A methionine in a loop near the target's C-terminus stands out at this site, because the starting binder meets it with both side-chain packing and a backbone hydrogen bond. The target is a kinesin light chain from Leotiomyceta, possibly just one domain of it, and the binder is a 76-residue minibinder. All structures and outcomes here are computed, and none comes from a binding measurement.

Target sequence: METRKRVLGEEHPSTLTSMNNLAFTWKGQGRDADALRLMNQCLELLMKVLGMSHPNTVSALTTLLQWSGVDLESLSSMVGDASTTRNE

Starting binder: NNSSDESSKMMLKLLTSLIKKKIRKLVKKGKVNFDKLRKFVKHIGETVEEKLGADPDDVKAAVEYLINFIDEVENQ

Co-folded model of the target and the binder:
């Protein structure tokens, strides 16, 4: 009965949750290449199953970029009004 | 038809939409360093192509689109 958790179809929501959790586990273990590959596979399915605007889909893309060395939050530092960012 | 190619195009559309949204917010907040912004967009393109497997031609098109968008915003 527990076998279904391991062999559920790749488009099933519980499969996406399992892929996401495993990718973060691998990232925490320092298995960066494996984590990237699995999260990328997860993103492909999220776009297909939940749609491009879904928060989980956006989160997966943001995570992939962060793990790849790109932080979209860095865009916020490109507004340099009056030294405010320097005092933080 | 080509599922890998379609996934790459979908991901690039999402990325482009997110970056445009963030740029619009930045411009409303204050003066933007547009040269730094262009460099960052190009860096995102390189990363997405090399680390996420996006098609090089699609990445080039997306980056050019975003650079043109940045140019338009700068000239407003």
């Amino acid at each position: 009965m527990e076998t279904r958790k391991r062999v559920l179809g790749e488009e099933h929501p519980s499969t996406l949750t399992s892929m996401n959790n495993l990718a973060f586990t691998w990232k925490g273990q320092g298995r960066d290449a494996d984590a990237l590959r699995l999260m990328n596979q997860c993103l492909e399915l999220l776009m297909k199953v939940l749609g491009m605007s879904h928060p989980n889909t956006v989160s997966a893309l943001t995570t992939l970029l962060q793990w790849s060395g790109v932080d979209l939050e860095s865009l916020s530092s490109m507004v340099g009004d009056a030294s405010t960012t320097r005092n933080e | 038809n080509n599922s890998s190619d379609e996934s790459s195009k979908m991901m690039l559309k999402l990325l482009t939409s997110l970056i445009k949204k963030k740029i619009r917010k930045l411009v409303k907040k204050g003066k933007v360093n547009f040269d730094k912004l262009r460099k960052f967009v190009k860096h995102i393109g390189e990363t997405v192509e090399e680390k996420l497997g996006a098609d090089p031609d699609d990445v080039k098109a997306a980056v050019e689109y975003l650079i043109n968008f940045i140019d338009e915003v700068e000239n407003q």

That methionine is target M78. The binder's first helix runs from target E44 and M47 across to L75, its second lies along target L64 to M78, and the loop between them pairs with the backbone of target M78 and G80. Each step mutates the binder and is compared with the reference, the best design so far.

Step 1 makes K36A and F40W in helix 2. K36 rests on target M78, while F40 reaches target V70, L72, S74, L75 and M78. The variant scores below the reference. A36 has no lasting contact, W40 keeps only target L75, and the loop's hydrogen bond to target G80 disappears. The larger ring may crowd this end of the interface.

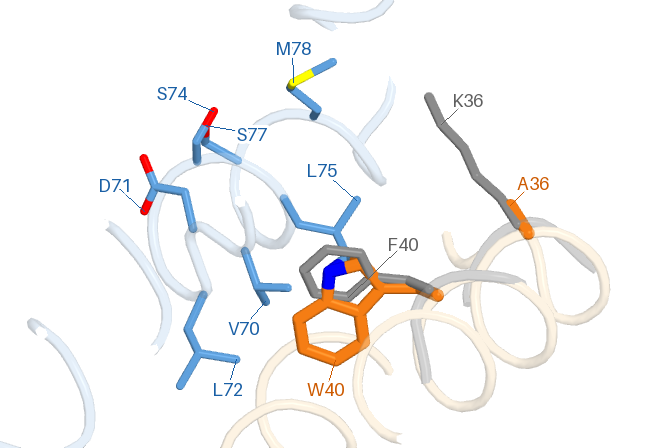
F40W and K36A near target V70, L72, L75 and M78, with old side chains gray, new ones orange and target residues blue. The close-ups each come from a single predicted structure, whose polar contacts are dashed; the description keeps to bonds found in a majority of the models.

Step 2 combines K31R, F40H and V48I. K31 bonds through its backbone to target G80, F40 covers the patch around target L75, and V48 grazes target L65. This design is predicted to bind worse. R31 keeps the bond and I48 settles against target L65. H40 hydrogen-bonds to target S74 but gives up V70 and L72, probably a poor trade on so nonpolar a surface.

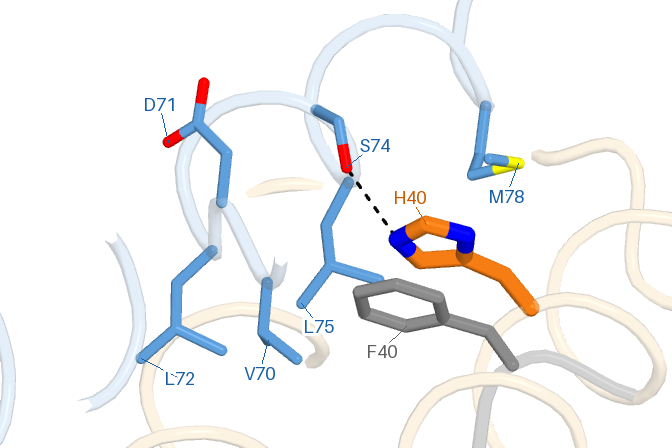
F40H beside target V70, L72, S74, L75 and M78.

Step 3 pairs K22T with L52F. K22 lies across target L72 and L75, and L52 touches target L64. The predicted effect is strongly negative. T22 no longer reaches target L72, while F52 adds target L65. Lysine's long carbon chain may be useful packing material, or the new ring may be too bulky.

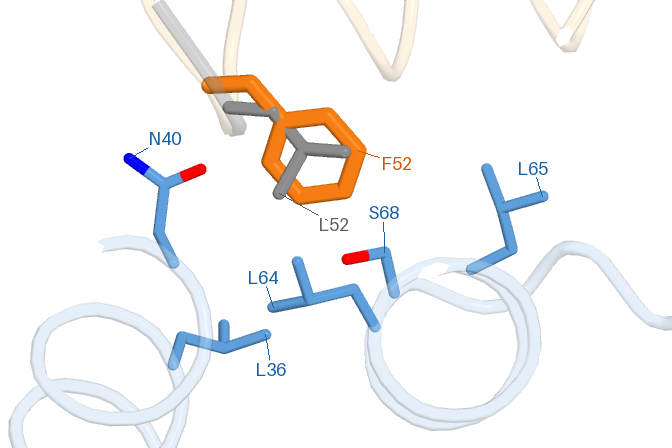
L52F beside target N40, L64, L65 and S68.

Step 4 brings L14E, L37I and L52I. These leucines contact target M52 and L61, target M78, and target L64, respectively. The result scores far below the reference. No reliable binding arrangement emerges, so the new contacts are unknown. A carboxylate facing methionine and leucine is the likeliest problem, since burying a charge is costly.

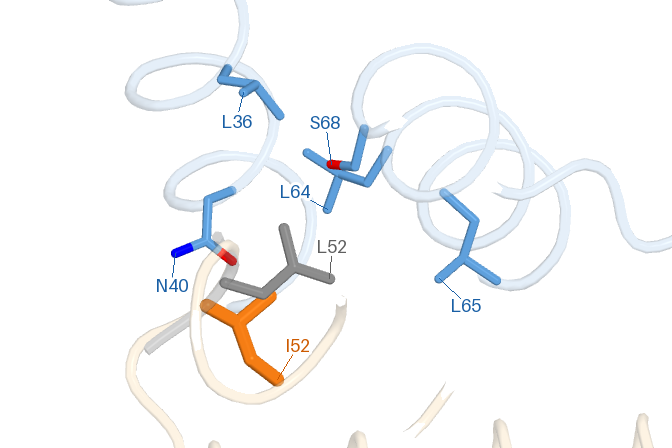
L52I laid onto the reference pose, near target L64, L65 and S68.

Step 5 tries S7K, K31Y and L37F. S7 sits against target E44, K31 pairs with target G80, and L37 leans on target M78. Predicted binding is much worse. K7 touches target E44 without forming a salt bridge, F37 shifts to target L75, and both of the loop's backbone bonds are lost. Added bulk may push the loop out of register.

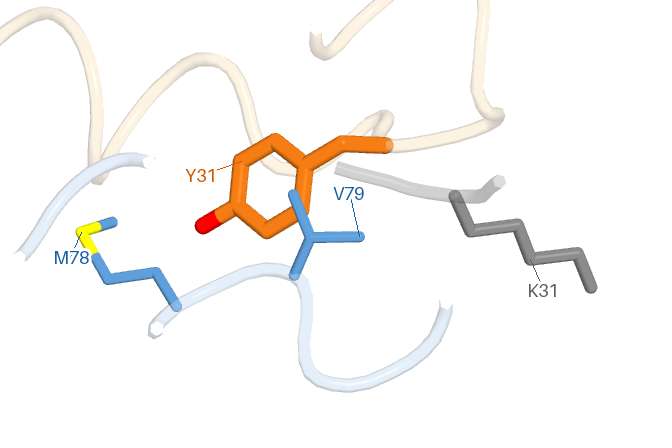
K31Y near target M78 and V79.

Step 6 makes M10Y, L26H and K51E. M10 spans target M47 and M52, L26 covers target L75, S76 and V79, and K51 meets target S68. The variant scores well below the reference. Y10 loses target M52, while H26 and E51 keep the same partners. Histidine may suit the leucine and valine poorly, though the contacts do not single out a cause.

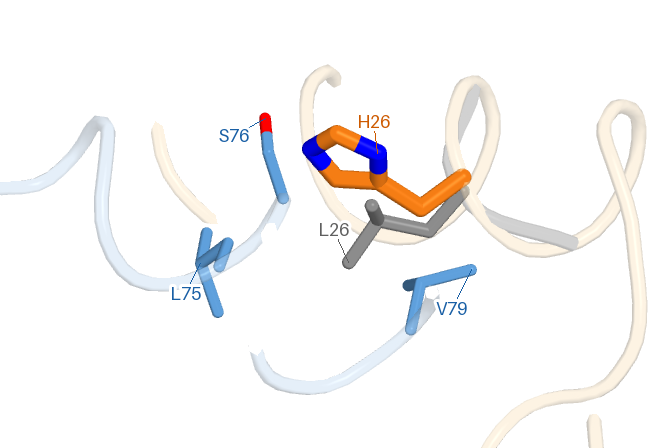
L26H facing target L75, S76 and V79.

Step 7 introduces L26I and T47V. L26 lies on target L75, S76 and V79, and T47 on target S68 and V70. The predicted effect is positive, and this design becomes the reference. I26 keeps the two hydrophobic partners, and V47 keeps both of its own. Replacing threonine's hydroxyl with a methyl plausibly suits target V70, though either mutation could be responsible.

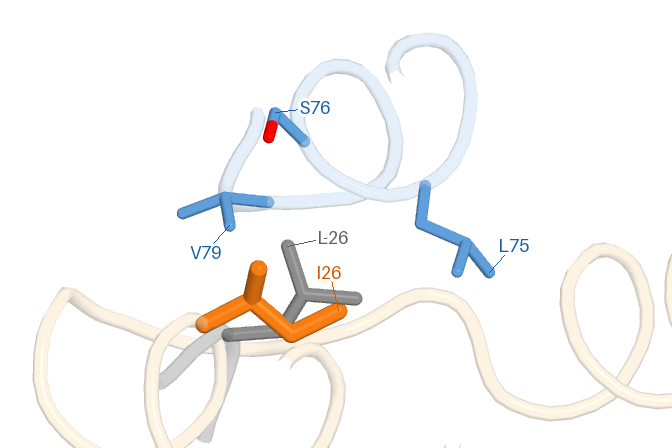
L26I facing target L75, S76 and V79.

Step 8 combines M10F, L15T and F40M. M10 bridges target M47 and M52, L15 contacts target L61 and L72, and F40 now meets target S74, L75 and M78. This one is predicted to bind far worse. F10 misses target M52, as tyrosine did, T15 only skims the surface, and M40 retains just target L75. Thinner packing along both helices probably explains the drop.

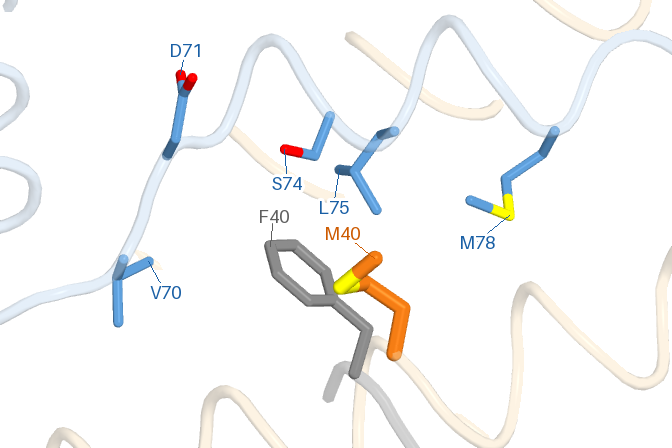
F40M beside target V70, S74, L75 and M78.

Step 9 changes helix 2 with K36V, H43I and V47L. K36 contacts target M78, H43 brushes target G69 and V70, and V47 rests on target S68 and V70. The predicted effect is large and negative. The complex has no dependable pose, which leaves the cause open, but more hydrophobicity alone is evidently not enough.

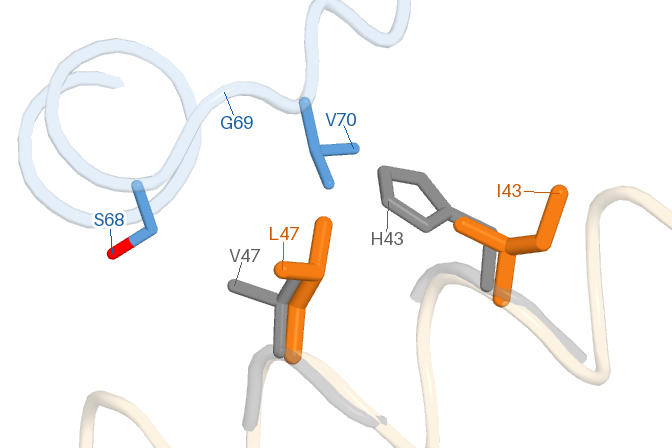
V47L and H43I near target S68, G69 and V70.

Step 10 is M10L with I44W. M10 touches target M47 and M52, and I44 touches target V70. The pair scores far below the reference, and the binder cannot be placed with confidence. Tryptophan may simply be too large for the space beside target V70.

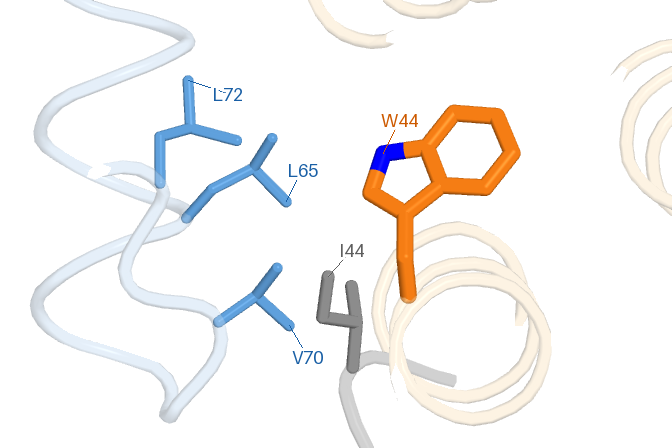
I44W near target L65, V70 and L72.

Step 11 makes L15D, I19Q and F40I. L15 sits on target L61 and L72, I19 is just within reach of target L72 and L75, and F40 contacts target S74, L75 and M78. Binding is predicted to be much worse. With no trustworthy pose, the reason is a guess: aspartate and glutamine face leucines, and isoleucine lacks the ring's breadth.

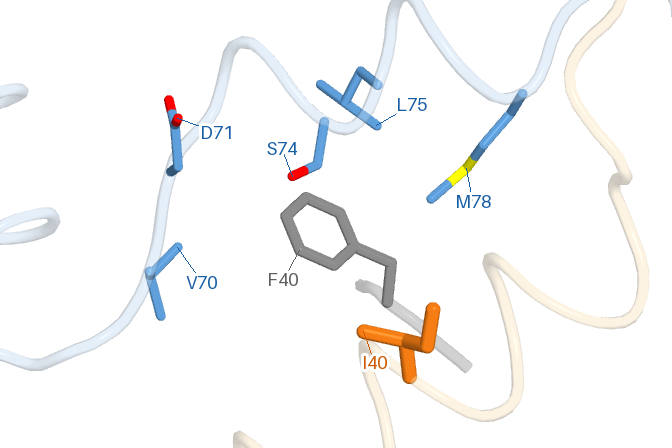
F40I laid onto the reference pose, near target V70, L75 and M78.

Step 12 applies L14F, L18I and I26R to helix 1. L14 contacts target M52 and L61, L18 target V58, and I26 target L75 and V79. The design lands far below the reference. F14 adds target T57 and V58, but I18 makes only glancing contact and R26 leaves target L75. The ring may prop the helix away, and arginine is an unlikely match for a nonpolar patch.

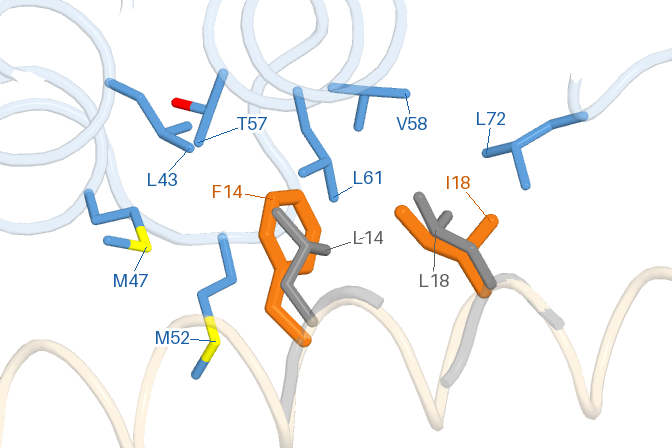
L14F and L18I among target M52, T57, V58, L61 and L72.

Step 13 tries I19K, K31Q and L52M. I19 grazes target L72 and L75, K31 bonds to the backbone of target G80, and L52 meets target L64. The predicted effect is sharply negative, and no convincing complex forms. A new charge beside the target's leucines is one possible cause.

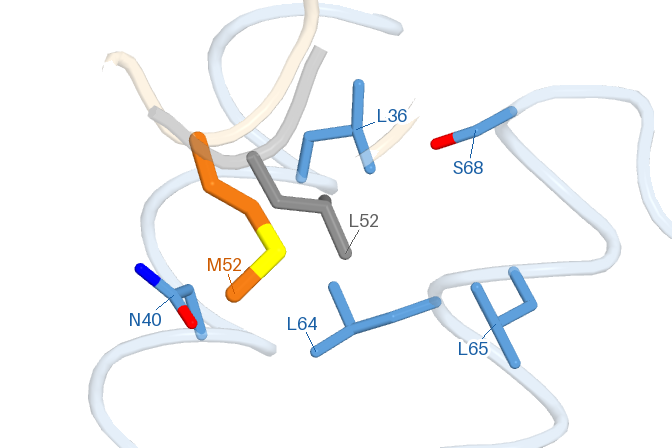
L52M laid onto the reference pose, near target L64, L65 and S68.

Step 14 combines N1S, N2L and L37V. Neither asparagine has a stable target contact, and L37 touches target M78. The variant scores above the reference and replaces it. V37 reaches both target L75 and M78, and binder F40 regains target L72. The smaller side chain may let helix 2 seat more closely, although the terminal mutations, still clear of the target, could also contribute.

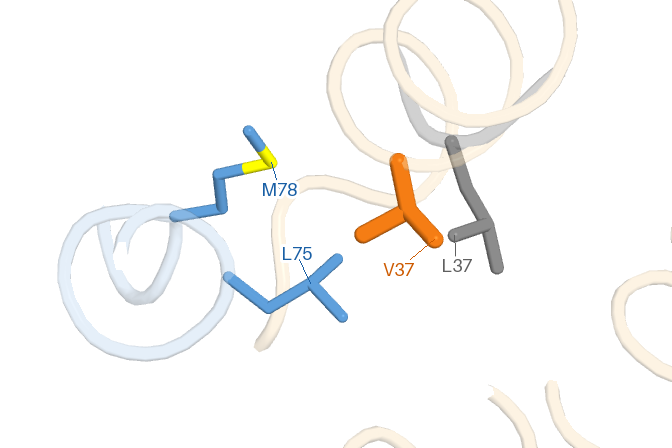
L37V beside target L75 and M78.

Step 15 makes L12A, K31P and Y65E. Of the old residues, only K31 holds the target, through its backbone bond to G80. Predicted binding is essentially unchanged, so the reference stays. P31 keeps that bond, and A12 and E65 remain out of contact. Proline has no amide hydrogen to donate, which suggests that the binder supplies the carbonyl.

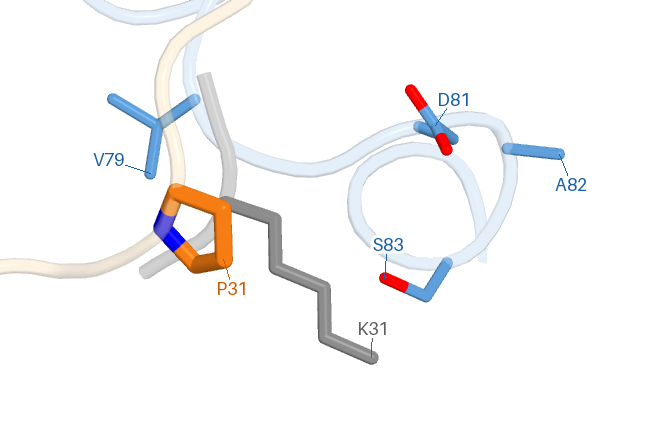
K31P near target V79, D81 and A82.

Step 16 pairs K22R with I26L. K22 lies on target L72 and L75 and by now forms a salt bridge with target E73, while I26 contacts target L75 and V79. The design scores level with the reference and is not kept. R22 preserves both packing and salt bridge, and L26 adds target S76 and M78. Both swaps appear tolerated, hinting that T47V mattered more in step 7.

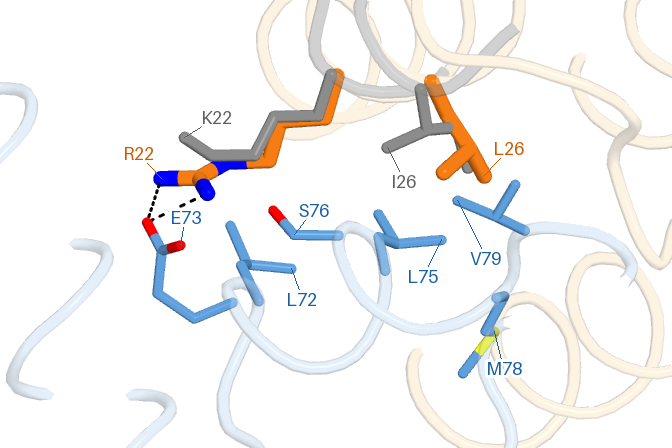
I26L and K22R beside target L72, E73, L75 and V79.

Step 17 brings M11T and V37L. M11 contacts target M47 and L61, and V37 contacts target L75 and M78. It is predicted to bind worse. T11 seems too short to do more than brush its partners. L37 loses target L75 and binder F40 loses target L72, undoing the contacts gained in step 14.

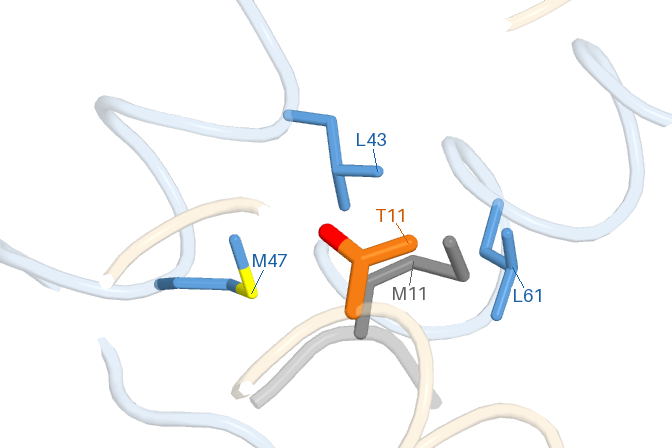
M11T near target L43, M47 and L61.

Step 18 makes L18F and I44M. L18 sits on target V58 and L72, and I44 on target V70. The predicted effect is negative. F18 adds target T62 and M44 keeps target V70, but binder M10, I26 and F40 each lose a partner. A ring in the middle of helix 1 may disturb the fit at both ends.

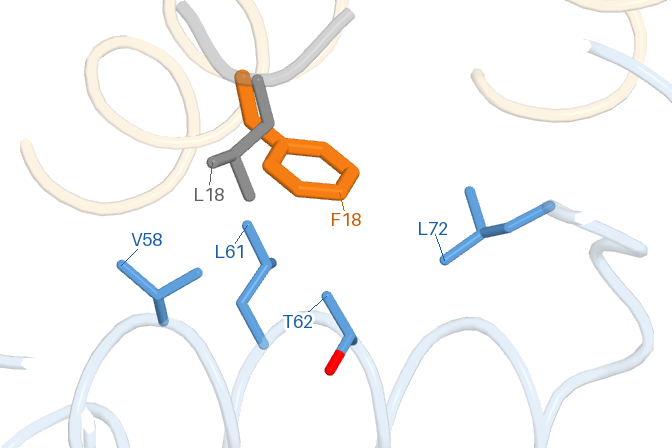
L18F among target V58, L61, T62 and L72.

Step 19 combines S3K, L14E and V47M. S3 makes no regular contact, L14 covers target M52, V58 and L61, and V47 meets target S68 and V70. This variant scores far below the reference. K3 stays clear and the binder's new M47 keeps both partners, but E14 holds only target M52, and binder S7, M10 and K13 all lose contacts. As in step 4, a charge on this hydrophobic surface is the main suspect.

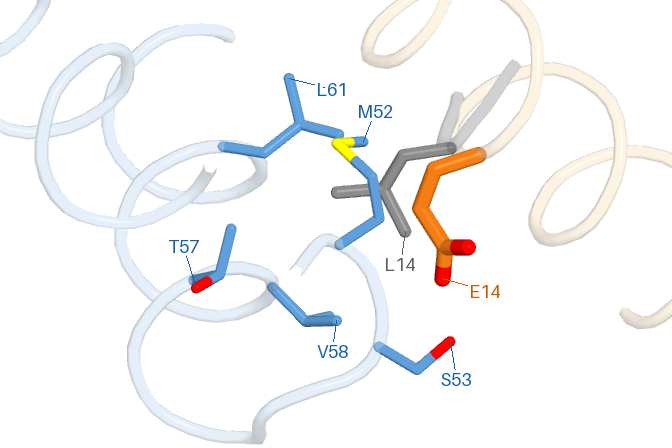
L14E beside target M52, V58 and L61.

The best design is the one from step 14, carrying N1S, N2L, L26I, L37V and T47V. It is predicted to bind far better than the start, and its interface is modelled with confidence.

Final binder: SLSSDESSKMMLKLLTSLIKKKIRKIVKKGKVNFDKVRKFVKHIGEVVEEKLGADPDDVKAAVEYLINFIDEVENQ

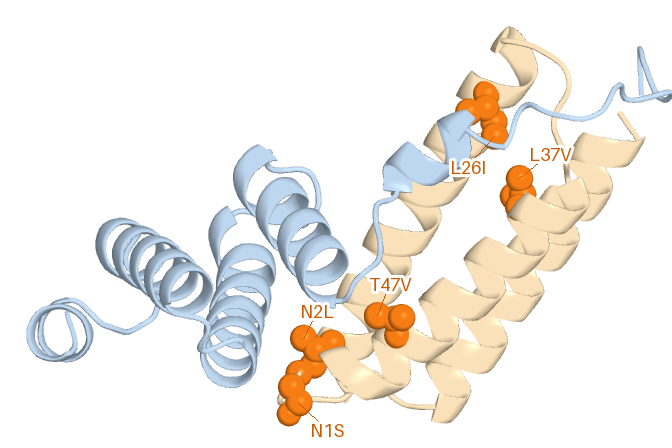
The final complex, with the target pale blue, the binder pale orange and side chains that differ from the start as orange spheres.

For this target, the predictions favor a closely fitted, mostly nonpolar face. On binder helix 1, that means methionines at 10 and 11 and leucines at 14, 15 and 18, covering target M47, M52, V58, L61 and L72. Position 22 suits lysine or arginine, long enough to lie over target L72 and L75 and pair with E73. Position 26 suits isoleucine or leucine against target L75 and V79.

On helix 2, the predictions favor F40 at the center of the patch from target V70 to M78, with valine at 37, isoleucine at 44, valine at 47 and leucine at 52. The binder loop should keep its backbone bonds to target M78 and G80, which seem to matter more than the side chain at 31.

The changes to avoid are polar or charged residues at 14, 15 and 19, shorter side chains at 11 and 22, new aromatic rings within the packed face, and replacements for F40. Because mutations always came in groups, these preferences are inferences, strongest where the pattern repeats, as at 14 and 40.